The target was the DNA replication protein DnaD from Clostridiaceae, or possibly one domain of it. The site was a largely helical patch toward its C-terminus, where hydrophobic side chains lay among charged ones. The starting design, a 66-residue helical minibinder, laid its first helix across this patch and also touched the target's C-terminal tail.

Target sequence: MTTLMLKQENYAFVPLSATFVDEYMPAARGEYVKVYIMLVRYMQTGEIGVTTSFLSDTLGLLETDVLKALEYWHQKGLISMKTIDAAGNLSIQLNSQIESKGPAVPSAKTETAQEYSDGMLMEIESMMGRPLSTREMDTFLSFKSEYSFPGEVVMLLVQHCLNRGVSDLRYMEKVAINWHSLGINTVALAQSNIRKHEDKWSNYRKVLTYLGMKEAEIMKPQEDLLDKWFNTYSFSTEMILKACDISFNNLGKGELKYIDAILRSWNEENIKTPEEVDSRKKPPKAKGKPGRKDTSDFTEREYDYSELEKKLLGRE

Starting binder sequence: MSEDDRKFLMMYLESLIEDRRDAIGDEEKFQEARRELLDGAEYAIRKGLSVKEIADRGDEYAEKFN

This is the structural model for those sequences.
Amino acid sequence: MTTLMLKQENYAFVPLSATFVDEYMPAARGEYVKVYIMLVRYMQTGEIGVTTSFLSDTLGLLETDVLKALEYWHQKGLISMKTIDAAGNLSIQLNSQIESKGPAVPSAKTETAQEYSDGMLMEIESMMGRPLSTREMDTFLSFKSEYSFPGEVVMLLVQHCLNRGVSDLRYMEKVAINWHSLGINTVALAQSNIRKHEDKWSNYRKVLTYLGMKEAEIMKPQEDLLDKWFNTYSFSTEMILKACDISFNNLGKGELKYIDAILRSWNEENIKTPEEVDSRKKPPKAKGKPGRKDTSDFTEREYDYSELEKKLLGRE
Amino acid sequence: MSEDDRKFLMMYLESLIEDRRDAIGDEEKFQEARRELLDGAEYAIRKGLSVKEIADRGDEYAEKFN
Repeated sequence: MTTLMLKQENYAFVPLSATFVDEYMPAARGEYVKVYIMLVRYMQTGEIGVTTSFLSDTLGLLETDVLKALEYWHQKGLISMKTIDAAGNLSIQLNSQIESKGPAVPSAKTETAQEYSDGMLMEIESMMGRPLSTREMDTFLSFKSEYSFPGEVVMLLVQHCLNRGVSDLRYMEKVAINWHSLGINTVALAQSNIRKHEDKWSNYRKVLTYLGMKEAEIMKPQEDLLDKWFNTYSFSTEMILKACDISFNNLGKGELKYIDAILRSWNEENIKTPEEVDSRKKPPKAKGKPGRKDTSDFTEREYDYSELEKKLLGRE
Repeated sequence: MSEDDRKFLMMYLESLIEDRRDAIGDEEKFQEARRELLDGAEYAIRKGLSVKEIADRGDEYAEKFN
């Protein structure tokens, strides 16, 4: 059995549907038509990450005119636009079937589920930079059939994992199970989930970097600690780094359980700002009272460590 | 050491006690948690916490959960 890996070639022409030319182009401003044709060209060549600035420079248009053109075609239903992240970056998809509003005009056949799945797999191969194995193809197709993910959601899932530097199929399966359990079955929900994950880990990463730890090395208990500090105790990153400093100064290392004890103490005392922590270091009234309990320390050193272990550890 | 530092150490030891209790049923994790707790208690004593203070907190913990 021989598997054929087919490569798509760039055409020497840019295909425009007859419906676009006959019914949509005549009513549109010329600059809008230029933007649409360039989008068709970039989609044809597989170009990813075209900026509005690049389009405006190439076409001799203002960036505002490029944005208006994109909105115009979105309103006409010829493109779909979605915000990808908090920076306002956009995902743009050309509709392969343009509805005719006039007399019968030959149009491309309506996309079948199998044709759409084939396009999804080709795009995933492009993202991964290698051919997919049979197992990988079956797995991604199973995300559509078993979890009812649209092909765009499957592609977003793969892109999200690759952006994190993870191309492992088992990891992608775990993400798919998680998205299914959360009911993430639309592009909008997937993009929102990705954005929340990036926002959440942006702050966690600052703390982890300060401690010399990597996101990929964090286990569930450690993630739960970070979540408690930021979301249950509602501490700022600055406060948490202050607790990290105290752990380094006192223990010589960033001990997560000790940092948690510090933050728990501050939360109980409603200490929320570094200034409040600093103000507590003011000396009390200057008294010449020596802390002479060294003798009691020696006496307590005669305490049986076996008995101490039993009392501390609850073992008889 | 400061009063705040004493409080932090005692709360840290409490968390280690809980970890040891929660590890009951998994002998490997239990012995690891026990070692961590004993090391933490020894460190706290070297930093100036009294053995009595530590033992009294352990007694309060045992009474609360027995």

All structures and binding effects described here were predicted by computation, not measured. Each variant was made from, and compared with, the best design so far, termed the template. Mutations always refer to the binder.

## Positions 5 and 37

The variant p.Asp5Glu/p.Leu37Val left predicted binding essentially unchanged and was not kept. In helix 1, the longer Glu5 rested against target Asn250 instead of hydrogen-bonding to it. In helix 2, Val37 gave up leucine's contact with target Leu313, and binder Glu36 lost its salt bridge to target Lys257. These interactions therefore seemed dispensable.

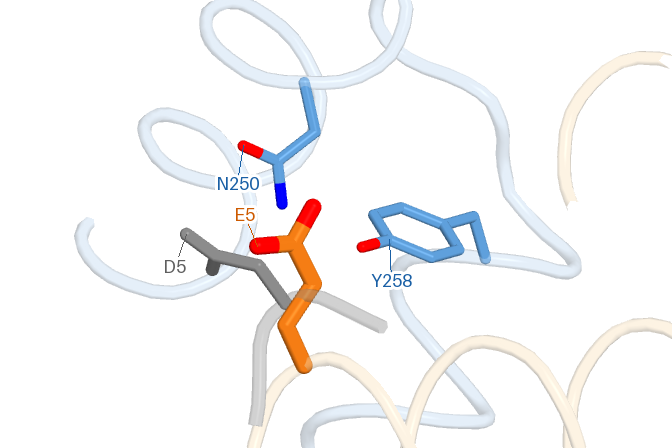
The p.Asp5Glu mutation, with the old side chain in gray, the new one in orange, and target Asn250 and Tyr258 in blue. The close-ups each come from a single predicted structure, whose polar contacts are dashed; the description keeps to bonds found in a majority of the models.

## Position 34

With p.Arg34Pro, predicted binding was weaker. Proline still touched target Leu313 but could not form arginine's salt bridge with target Glu309, while binder Ile17 gained contact with target Leu312. Because proline lacks a backbone amide hydrogen, disturbance of helix 2 was a plausible cause.

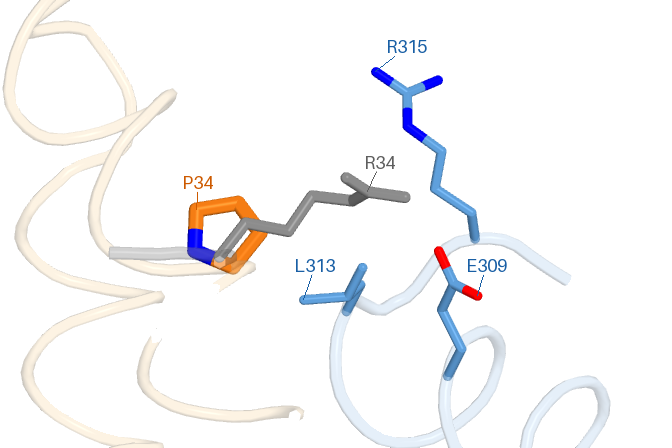
The p.Arg34Pro mutation beside target Glu309, Leu313 and Arg315.

## Positions 4 and 5

The pair p.Asp4Ala/p.Asp5Pro produced a large predicted loss. In the template, Asp4 formed a salt bridge with target Arg280 and Asp5 a hydrogen bond with target Asn250. The variant could not be placed reliably on the target. Removing both carboxylates may have been responsible, as may introducing proline early in helix 1.

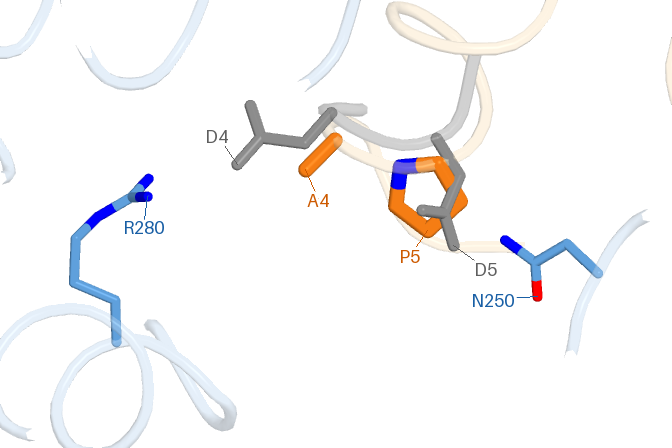
The p.Asp4Ala/p.Asp5Pro mutations with target Asn250 and Arg280.

## Positions 11 and 38

Predicted binding was much weaker for p.Met11Gln/p.Leu38Met, and its bound orientation was uncertain. Met11 in helix 1 had lain against target Arg264 and Ser265, and Leu38 in helix 2 against target Glu309 and Leu313. Polar glutamine may have replaced methionine's packing poorly, although the two mutations were not separated.

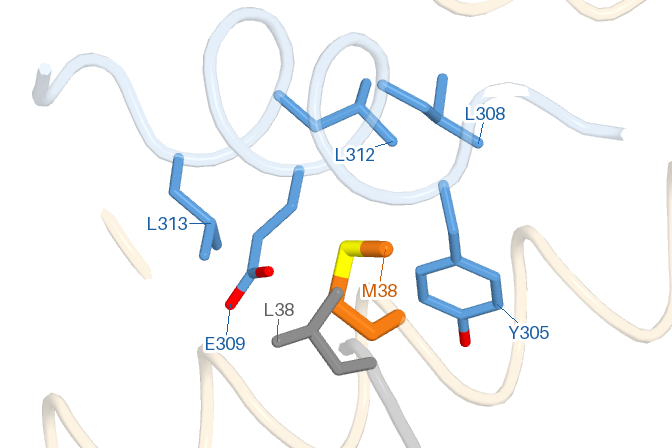
The p.Leu38Met mutation near target Tyr305, Glu309 and Leu313.

## Position 34 revisited

The mutation p.Arg34Asn made no appreciable difference to predicted binding, so the template stood. A hydrogen bond replaced the salt bridge to target Glu309, and binder residues 34 and 37 both lost contact with target Leu313. Since the positive charge was apparently unnecessary, the earlier proline result more likely reflected a backbone effect.

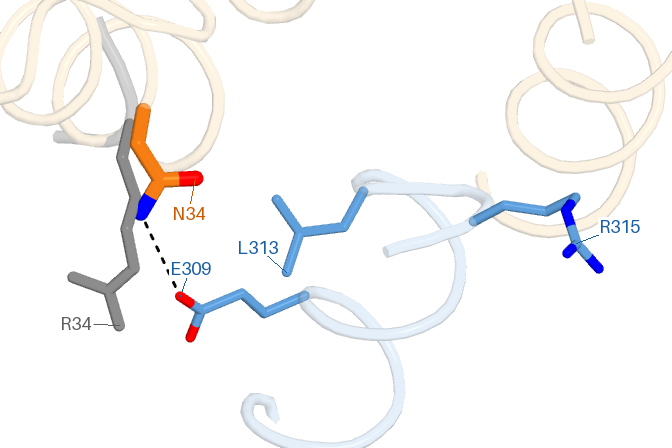
The p.Arg34Asn mutation with target Glu309, Leu313 and Arg315.

## Positions 8 and 36

A large predicted loss followed p.Phe8Leu/p.Glu36Asp, which yielded no dependable complex. Phe8 had projected from helix 1 among target Ile246, Tyr258, Ile262, Ser265 and Trp266, while Glu36 had paired with target Lys257. That salt bridge had disappeared harmlessly before, so suspicion fell on leucine underfilling the hydrophobic pocket.

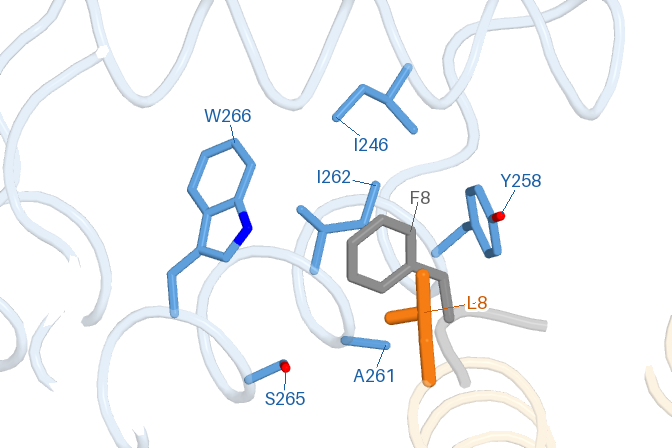
The p.Phe8Leu mutation among target Ile246, Tyr258, Ile262 and Trp266.

## Positions 5 and 12

For p.Asp5Glu/p.Tyr12Gly, predicted binding was far weaker, with no trustworthy binding geometry. Tyr12 in helix 1 had covered target Glu255, Lys257 and Tyr258. Glu5 had already been tolerated, which pointed to glycine, a residue that offers no side chain for packing and tends to destabilize helices.

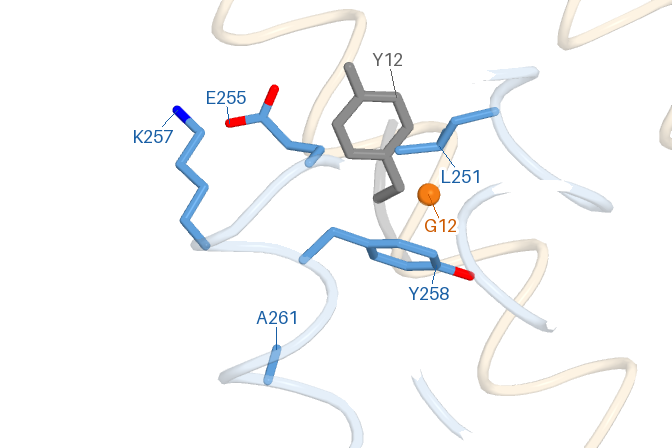
The p.Tyr12Gly mutation facing target Glu255, Lys257 and Tyr258.

## Positions 11 and 43

The variant p.Met11Val/p.Tyr43His gave a predicted loss. Val11 touched target Ala261 in place of Arg264 and Ser265. In helix 2, His43 stayed against target Leu251 but lacked tyrosine's hydrogen bond to the backbone of target Asn250. Binder Lys47 gained contact with that asparagine, while binder Lys7 stopped packing against target Ser265. Short, β-branched valine may have suited helix 1 poorly, but its effect was not isolated.

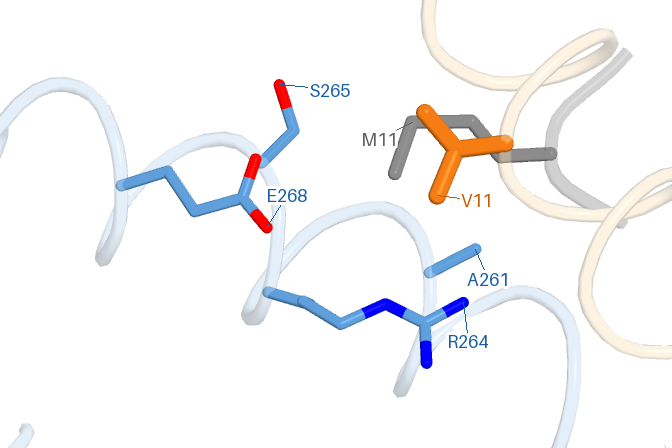
The p.Met11Val mutation beside target Ala261, Arg264 and Ser265.

## Positions 12 and 50

Combining p.Tyr12Asn/p.Ser50His made predicted binding much weaker and left the binder's placement unresolved. Ser50, in a loop, had made no persistent target contact. The likelier cause was again removal of the Tyr12 ring, whose broad surface a small amide could not reproduce.

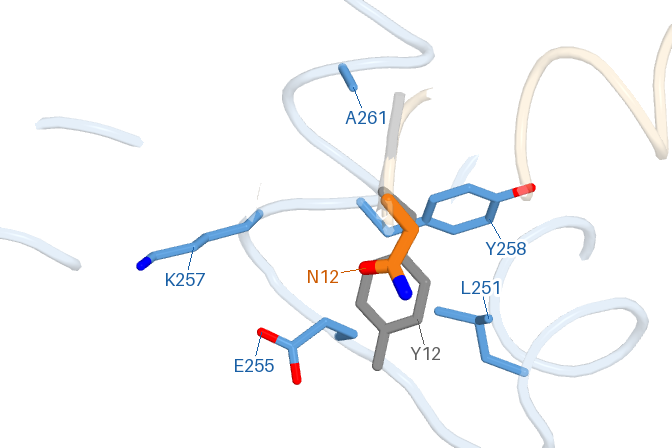
The p.Tyr12Asn mutation with target Glu255, Lys257 and Tyr258.

## Positions 8 and 34

The pair p.Phe8Trp/p.Arg34Glu brought a predicted gain and became the template. Trp8 retained the packing against target Ile246, Tyr258, Ile262 and Trp266 and added a hydrogen bond to target Ser265. Glu34 still touched target Leu313, but its salt bridge was with target Arg315 instead of Glu309. Binder Lys7 lost its packing against target Ser265, and binder Glu36 its bridge to target Lys257. The larger indole, which can donate a hydrogen bond, plausibly suited the pocket better, though the charge reversal may also have contributed.

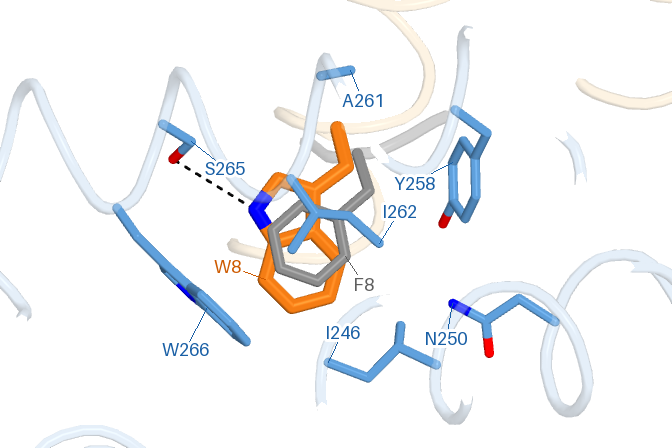
The p.Phe8Trp mutation among target Ile246, Tyr258, Ile262, Ser265 and Trp266.

## Positions 20 and 42

Predicted binding held level with p.Arg20Tyr/p.Glu42Tyr, which was not retained. In helix 1, Tyr20 removed a positive charge near target Arg315 but sacrificed a hydrogen bond to the backbone of target Leu313. In helix 2, Tyr42 kept contact with target Tyr305 and hydrogen-bonded to target Glu309, while binder Asp59 paired with target Lys311. Rearranging these tail contacts appeared to offer no net benefit.

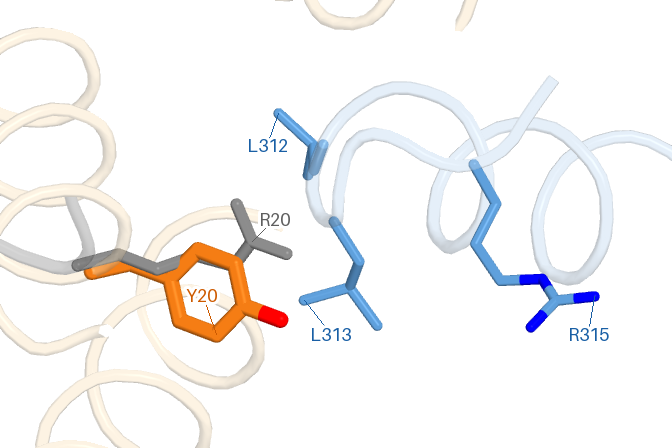
The p.Arg20Tyr mutation near target Leu312, Leu313 and Arg315.

## Positions 11 and 12

The variant p.Met11Phe/p.Tyr12Pro suffered a large predicted loss, and no reliable bound structure emerged. Both original residues had packed against the helical patch. Proline removed the Tyr12 ring and probably distorted helix 1, so tolerance of phenylalanine at position 11 remained unknown.

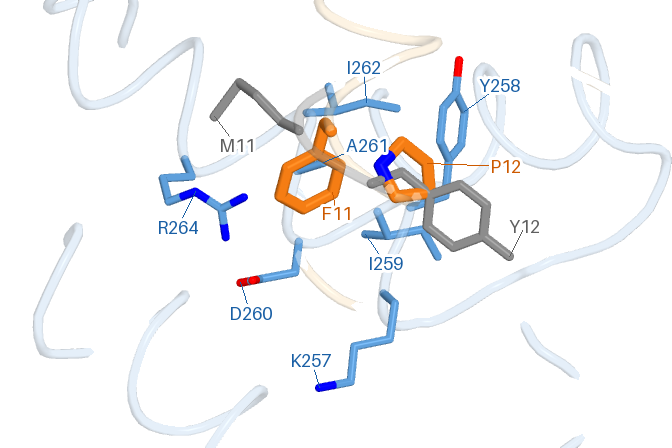
The p.Met11Phe/p.Tyr12Pro variant laid onto the template's pose, with target Lys257, Tyr258, Ala261 and Arg264.

## Positions 43 and 49

Predicted binding was stronger with p.Tyr43Ser/p.Leu49Ile, and both mutations were carried forward. Ser43 only grazed target Leu251 and lacked the hydrogen bond to target Asn250, while loop residue 49 had no lasting target contact before or after. Binder Glu36 regained its bridge to target Lys257, but binder Met11 lost a backbone hydrogen bond with target Arg264. These contacts did not readily explain the gain.

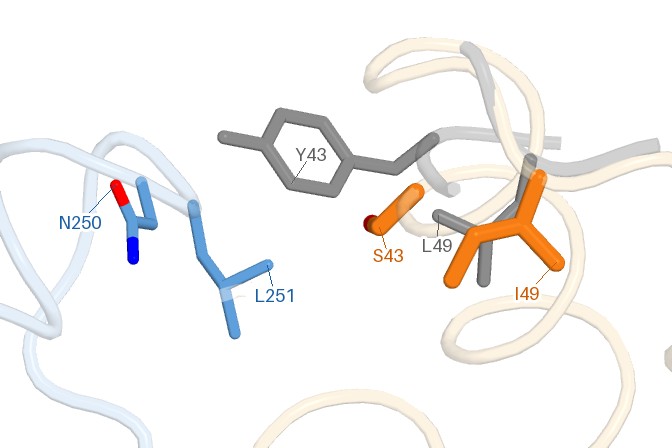
The p.Tyr43Ser/p.Leu49Ile mutations with target Asn250 and Leu251.

## Position 59

The single mutation p.Asp59Ile, in helix 3, gave a predicted gain and entered the template. Aspartate had made no stable target contact, and isoleucine merely brushed target Lys253, but the binder shifted. Its Lys7 gained packing against target Ser265 and a salt bridge with target Glu268. Meanwhile, binder Arg20 left target Leu313, binder Leu9 loosened from target Tyr258, and binder Asp4 approached the like-charged target Glu269. The benefit may thus have come indirectly, through repositioning.

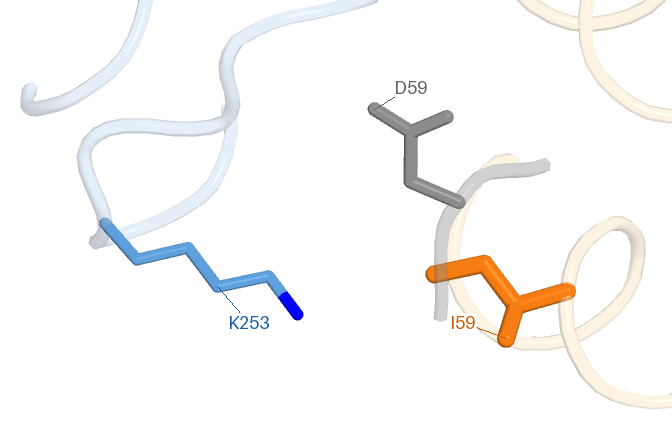
The p.Asp59Ile mutation near target Lys253, with the old binder laid onto the new pose.

## Positions 9 and 52

The pair p.Leu9Met/p.Lys52Phe was predicted to be neutral and was set aside. Met9 in helix 1 lightly touched target Tyr258, as leucine had, and also Leu251. In helix 3, Phe52 lay against target Leu251 like the lysine before it, suggesting that lysine's aliphatic stem sufficed. Binder Met11 lost contact with target Ala261.

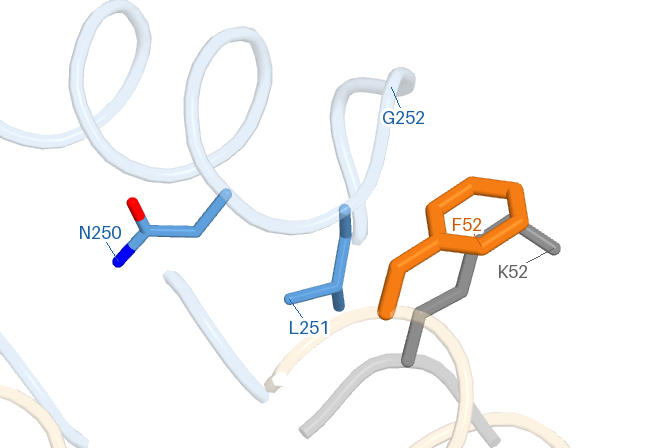
The p.Lys52Phe mutation beside target Asn250, Leu251 and Gly252.

## Positions 12 and 51

With p.Tyr12Leu/p.Val51Phe, predicted binding was far weaker. The binder shifted, and Leu12 still met target Lys257 and Tyr258 but lost tyrosine's packing and hydrogen bond with target Glu255. In helix 3, Phe51 pressed against target Asn250, Leu251 and Tyr258, which valine had scarcely reached. Hydrophobicity alone seemed insufficient at position 12, although the bulk of Phe51 could also have displaced the binder.

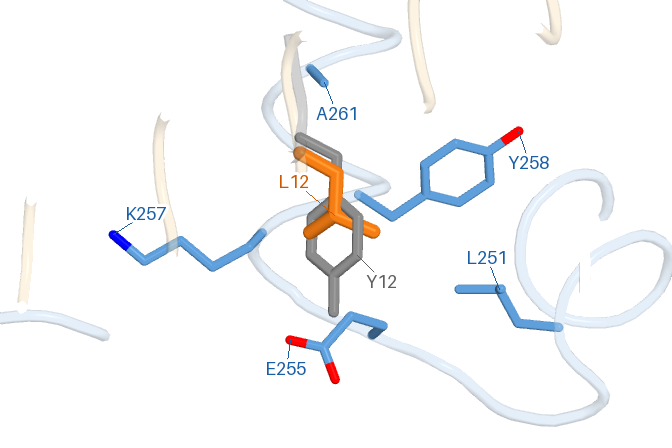
The p.Tyr12Leu mutation facing target Glu255, Lys257 and Tyr258.

## Requirements of the site

The best design carried p.Phe8Trp/p.Arg34Glu/p.Tyr43Ser/p.Leu49Ile/p.Asp59Ile. Its predicted binding was far stronger than that of the starting design, and its interface was modelled with confidence.

Final binder sequence: MSEDDRKWLMMYLESLIEDRRDAIGDEEKFQEAERELLDGAESAIRKGISVKEIADRGIEYAEKFN

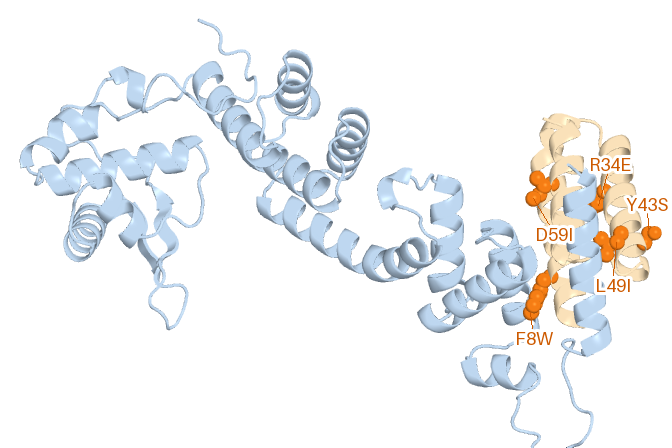
The final complex, with the target in pale blue, the binder in pale orange, and side chains differing from the start as orange spheres.

The predictions favored an interface carried by helix 1. Its center was a large aromatic residue at position 8, best as tryptophan, in the target pocket formed by Ile246, Tyr258, Ile262 and Trp266. Beside it lay a flexible, nonpolar methionine at 11 and a tyrosine at 12 that supplied both packing and a hydrogen bond. Around this core, binder Asp4, Lys7 and Asp19 complemented target Arg280, Glu268/Glu269 and Lys257, respectively, and binder Asp5 hydrogen-bonded to target Asn250. In helix 3, Lys52 and Ala55 covered target Leu251, and isoleucine was preferred over aspartate at 59. Contacts with the target's tail did not persist.

The predictions disfavored helical prolines and variants that shrank residue 8 or replaced Met11 or Tyr12, although those core positions were only ever changed alongside a second mutation.